The target is a sigma-70 family RNA polymerase sigma factor from Plesiocystis pacifica, possibly just one domain of it. The site is a broad, mostly helical surface that mixes nonpolar patches with charged side chains.

Target sequence: MPMNYEMYPQLFVDGLQRKDPVVLDWVVRKYRLWAILEARRQGARADSEDIAHDAIMAVLEKPPIAAIERGIPMRAILCVKIYDRICINLLKQSRFAPLVHSFPQSGPGLQTALHHYDKYKKVRRAMDKLSTKDRELIEERYLGGKRAVEIADESHSPAAVRGGVFRAMKRLRRVVQLAS

Starting minibinder, 72 residues: DVEKFLKKIAKRLVKEVLENDYSEEEIEFQIALSAYLAQKYAEKNFGIPAQAGLFIFSYFREEVLKALKKKK

All structures and binding effects here are a prediction model's presumably reasonable guesses, not measurements. Each trial mutates the binder that is the running best, initially this one.

Q: What happens when we change Ala35 to Leu, Gly53 to Met and Phe55 to Ala?

A: The variant scores below the start and is dropped. Leu35 and Met53 rest against target Tyr120, but shrinking residue 55 gives up target Phe96, Leu99 and Val100. Lost nonpolar packing is a plausible cause, though no mutation is tested alone.

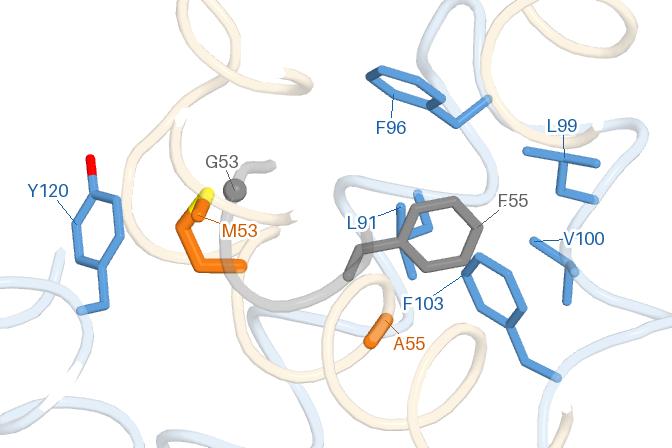
Phe55 to Ala and Gly53 to Met near target Phe96, Leu99 and Tyr120, with old side chains gray, new ones orange and target residues blue. Dashes in these pictures mark polar contacts in a single prediction; the text goes by what most predictions agree on, which may be fewer bonds.

Q: What about Ile9 to Gln with Arg12 to Tyr?

A: The modelled interface improves, making this the running best. Gln9 keeps the contact with target Leu143 and hydrogen-bonds to its backbone, as Arg12 did. Tyr12 lies against target Gly144 and Gly145. A loop with exposed backbone plausibly suits both an amide and a flat ring.

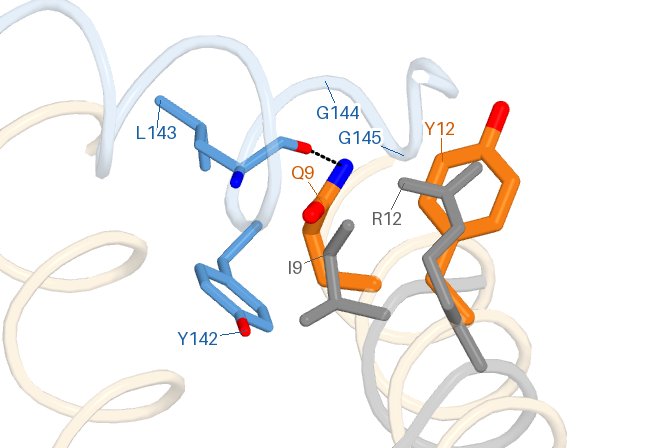
Arg12 to Tyr and Ile9 to Gln beside target Tyr142 through Gly145.

Q: Suppose we change Tyr36 to His, Ala52 to Met and Tyr59 to Lys?

A: Predicted affinity is higher, and all three carry forward. Where Ala52 only grazed the target, Met52 reaches its Leu90, Phe96, Leu99 and Val100. His36 hydrogen-bonds to target Arg124 instead of Asp128, and residue 59 moves from target Ser102 to Leu99. Filling a nonpolar patch with flexible methionine is an attractive explanation, but the credit belongs to the set.

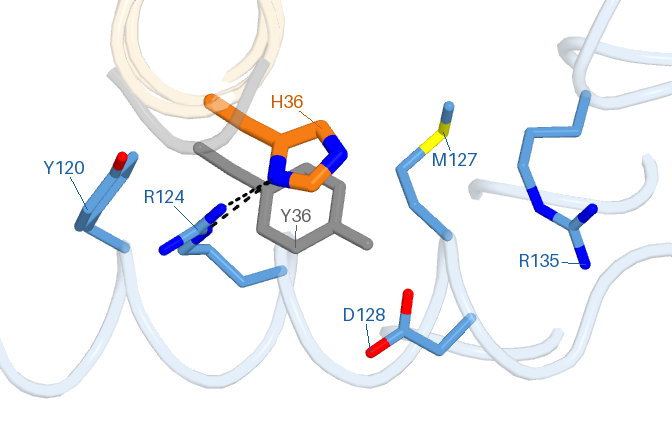
Tyr36 to His among target Tyr120, Arg124, Met127 and Asp128.

Q: How do Ala32 to Val and Phe46 to Leu fare?

A: They score below the running best. Val32 meets the same target residues as alanine, Tyr120 and Val123, while residue 46 loses its backbone hydrogen bond to target Arg95. Either that loss or valine's poorer fit in a helix could be responsible.

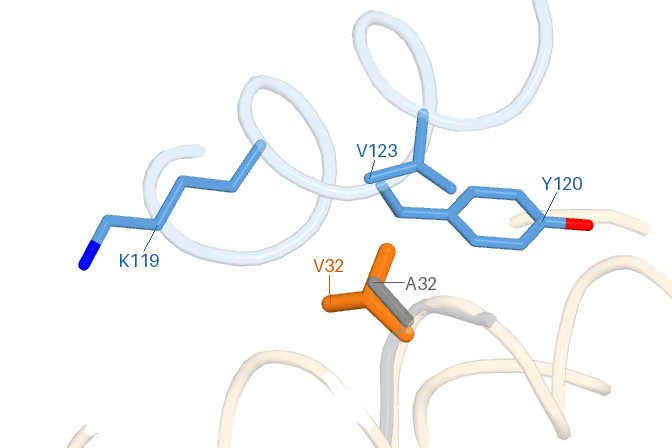
Ala32 to Val beside target Lys119, Tyr120 and Val123.

Q: What follows from Gln30 to Val, Ala35 to Met and Lys59 to Val?

A: The modelled interface deteriorates. The binder shifts: Met35 reaches target His116 but loses the backbone hydrogen bond to Tyr120, Val59 trades target Leu99 for Phe103, and Val30 finds no lasting partner. Binder Ala32 also leaves target Tyr120 and Val123, suggesting that the second helix sits less snugly.

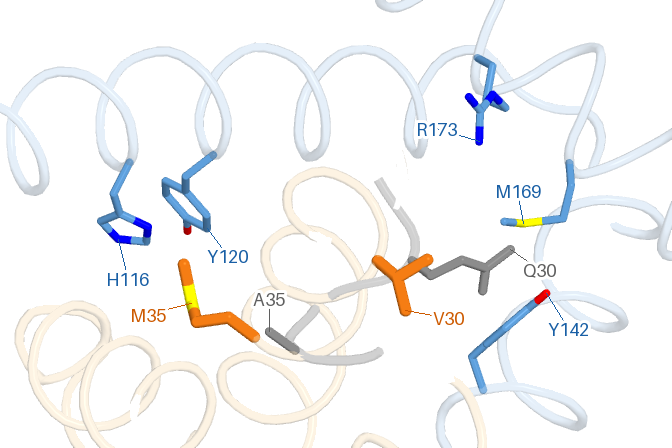
Ala35 to Met and Gln30 to Val with target His116, Tyr120 and Tyr142.

Q: And Ala32 to Leu, Met52 to Arg and Phe55 to Leu?

A: Predicted affinity is lower. Leu32 adds target Lys119, but Arg52 abandons methionine's nonpolar patch, and Leu55 retains only target Cys87. A charged side chain probably suits that patch poorly.

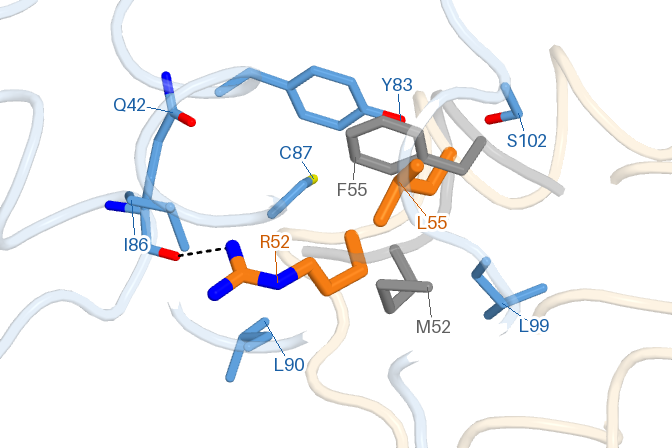
Phe55 to Leu and Met52 to Arg near target Tyr83, Cys87, Leu90 and Leu99.

Q: What does Gln30 to Leu do alone?

A: It scores about level with the running best, which stays. Leucine turns a glancing contact with target Tyr142 into packing, while binder Glu26 loses its salt bridge to target Arg173. The effects may cancel, or both may be small.

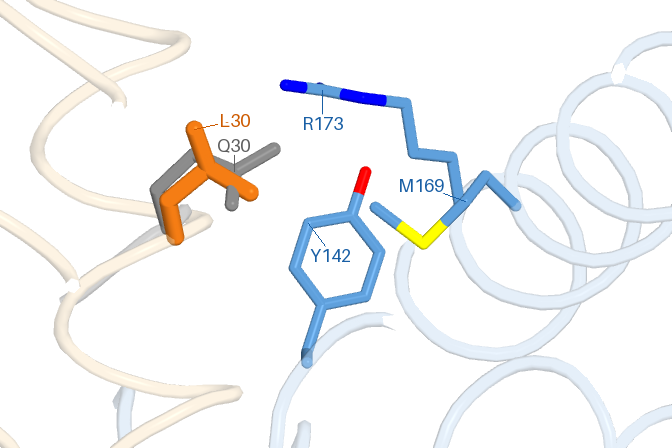
Gln30 to Leu beside target Tyr142, Met169 and Arg173.

Q: What if we combine Phe29 to Gln, Ala32 to Val and Glu43 to Lys?

A: The variant scores far below the running best. It cannot be placed reliably, so only the old contacts offer clues. Phe29 nestled among target Val123, Met169, Leu172 and Arg173, and Glu43 paired with target Arg124. Glutamine would sacrifice nonpolar packing, and lysine could repel that arginine.

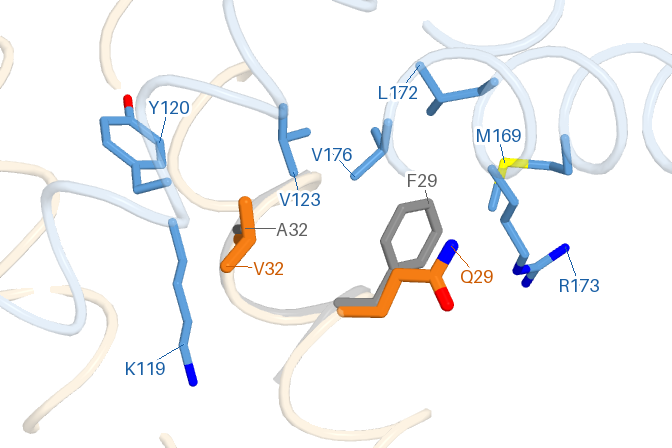
Phe29 to Gln and Ala32 to Val, overlaid on the earlier pose, near target Val123, Met169 and Leu172.

Q: Where do Leu54 to Ala and Phe55 to Trp lead?

A: Predicted affinity is much lower. Ala54 no longer reaches target Leu114, and Trp55 loses target Cys87, Leu90, Leu99 and Val100. New backbone hydrogen bonds to target Tyr83 apparently cannot replace that packing.

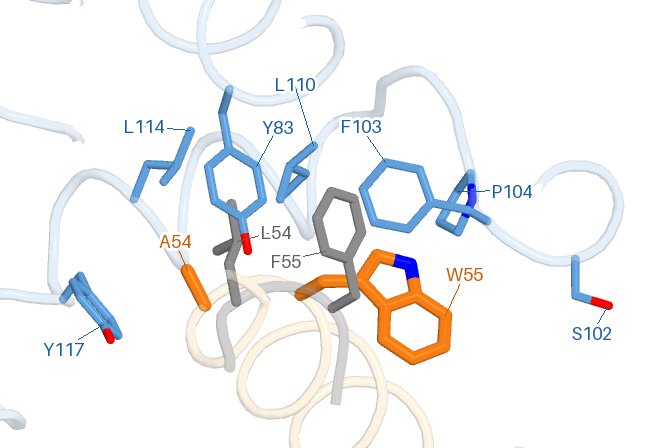
Phe55 to Trp and Leu54 to Ala among target Tyr83, Phe103, Leu114 and Tyr117.

Q: How about Glu26 to Asn?

A: Predicted affinity is essentially unchanged, and Glu26 stays. A hydrogen bond replaces the salt bridge to target Arg173, suggesting that the charge is dispensable.

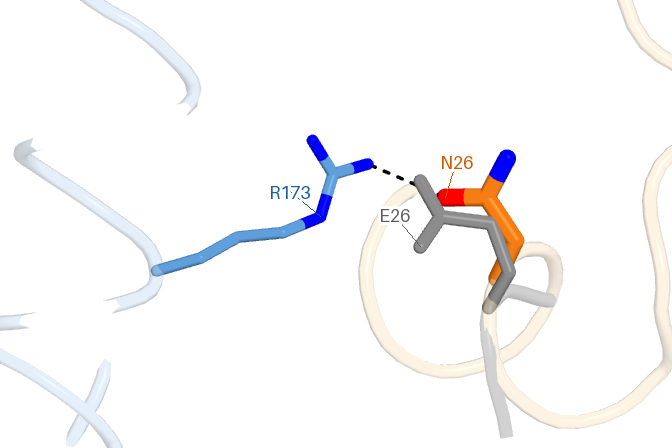
Glu26 to Asn beside target Arg173.

Q: What comes of Glu3 to Lys with Phe57 to Tyr?

A: The modelled interface deteriorates. Residue 3 moves from target Pro98 to Ser102, and residue 57 exchanges target Tyr117 for Ala113. Binder Ala35 and His36 lose their hydrogen bonds to target Tyr120 and Arg124, so the cost may lie partly in the neighbouring helix.

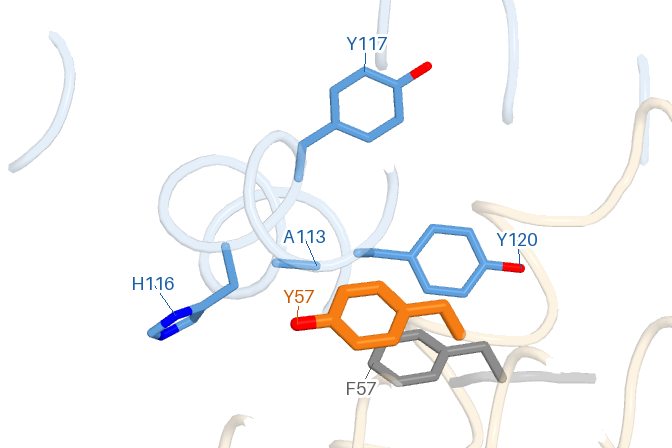
Phe57 to Tyr among target Ala113, His116, Tyr117 and Tyr120.

Q: What is the effect of Glu26 to Ser?

A: The variant scores about the same and is not kept. Serine hardly reaches target Arg173, but binder Glu25 takes over the salt bridge, perhaps compensating.

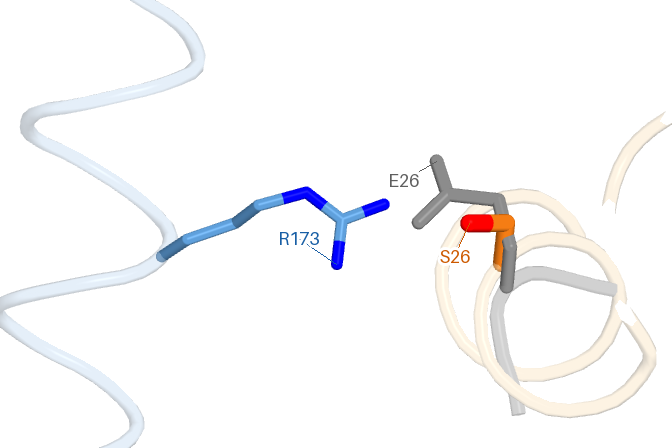
Glu26 to Ser beside target Arg173.

Q: Suppose we try Phe29 to Tyr, Gln30 to Phe and Lys40 to Leu?

A: The modelled interface deteriorates sharply. Tyr29 hydrogen-bonds to the backbone of target Arg173 but leaves Val123, Met169 and Leu172, perhaps because its hydroxyl resists burial. Phe30 settles against target Tyr142 and Met169, while Leu40 forfeits the salt bridge to target Glu139. Their separate effects are unknown.

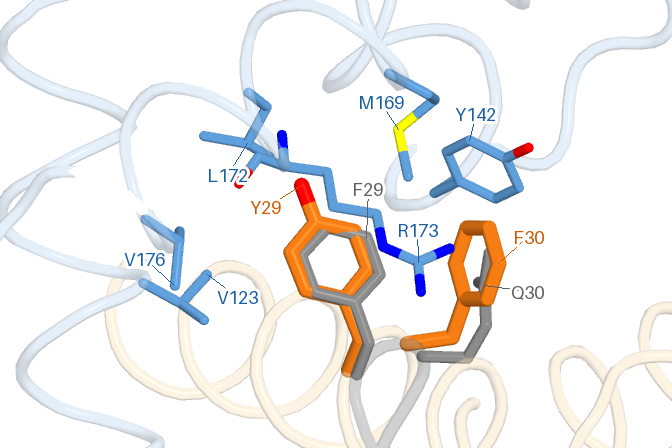
Phe29 to Tyr and Gln30 to Phe near target Tyr142, Met169, Arg173 and Val176.

Q: How do Phe5 to Leu, Ala32 to Asp and Leu33 to Asn fare?

A: Predicted affinity is far lower, and no dependable binding arrangement emerges. Phe5 covered target Leu143, Ala32 faced target Tyr120 and Val123, and Leu33 sat among target Met127, Ile138, Tyr142, Met169 and Leu172. Burying a charge and an amide in such oily surroundings is probably costly.

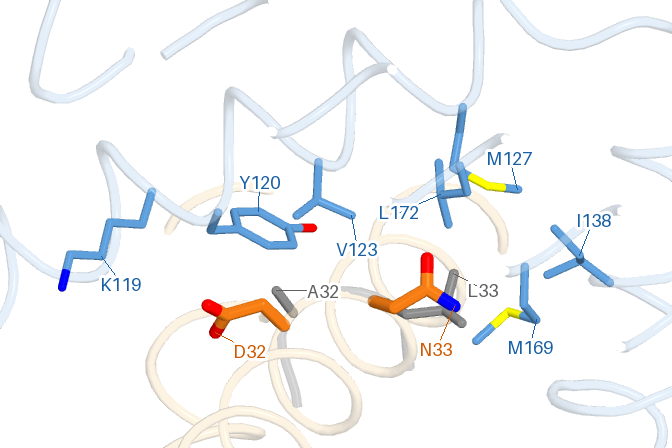
Leu33 to Asn and Ala32 to Asp, overlaid on the earlier pose, near target Val123, Met127 and Ile138.

Q: What does Phe55 to Trp do by itself?

A: It scores below the running best. The larger ring keeps target Tyr83, Cys87 and Phe103 but loses Leu90, Leu99 and Val100. The drop is smaller than when Leu54 to Ala accompanies it, suggesting that binder Leu54 contributes.

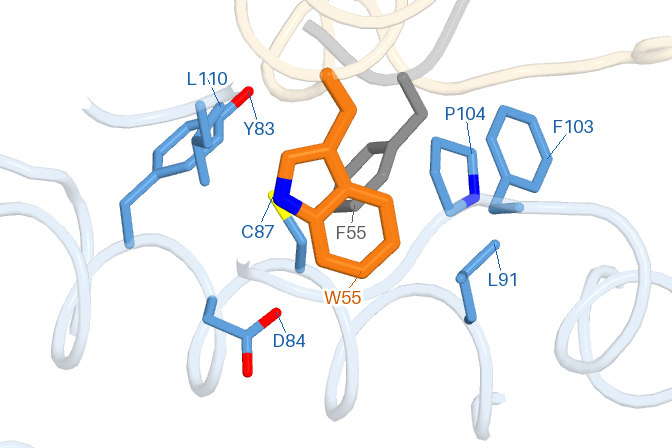
Phe55 to Trp among target Tyr83, Asp84, Cys87 and Phe103.

Q: And Phe55 to Ile?

A: The modelled interface improves, and this becomes the running best. Ile55 keeps target Tyr83, Leu99 and Val100 while releasing Cys87, Leu90 and Phe103, and binder Leu54 gains target Ala113. A compact side chain may seat the helix better, though the contacts alone do not explain the gain.

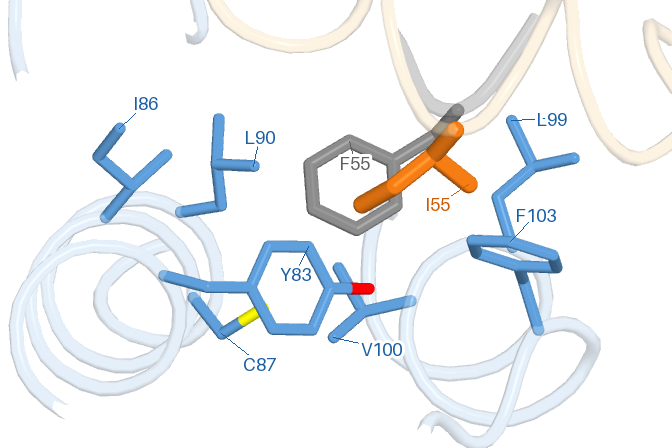
Phe55 to Ile among target Tyr83, Leu99, Val100 and Phe103.

This design is the overall best and scores far above the start. It carries Ile9 to Gln, Arg12 to Tyr, Tyr36 to His, Ala52 to Met, Phe55 to Ile and Tyr59 to Lys.

Final sequence: DVEKFLKKQAKYLVKEVLENDYSEEEIEFQIALSAHLAQKYAEKNFGIPAQMGLIIFSKFREEVLKALKKKK

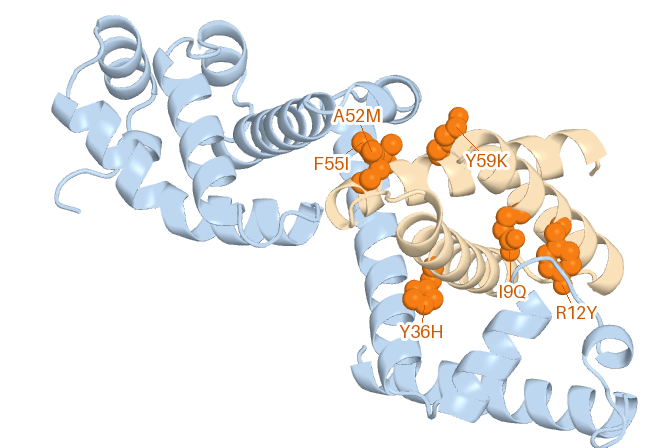
The final complex, with the target pale blue, the binder pale orange and the mutated side chains as orange spheres.

The predictions favor a binder with two nonpolar anchors. On its second helix, Phe29 and Leu33 fill the surface around target Val123, Met127 and Met169, with small alanines nearby at 32 and 35. On its third, Met52 and Ile55 cover target Leu99 and Val100, while Leu54 and Phe57 meet target Tyr117.

Around these anchors, the favored design places hydrogen-bonding side chains: Gln9 and Tyr12 along the target's Leu143 loop, and His36 at target Arg124. Binder Lys40 and Glu43 face opposite charges, while positions 26 and 30 tolerate the single mutations tried. The predictions argue against tryptophan at binder position 55 and, less certainly because the mutations come in groups, against polar groups at 29, 33 or 52, extra bulk at 32 or 35, and a shortened side chain at 54.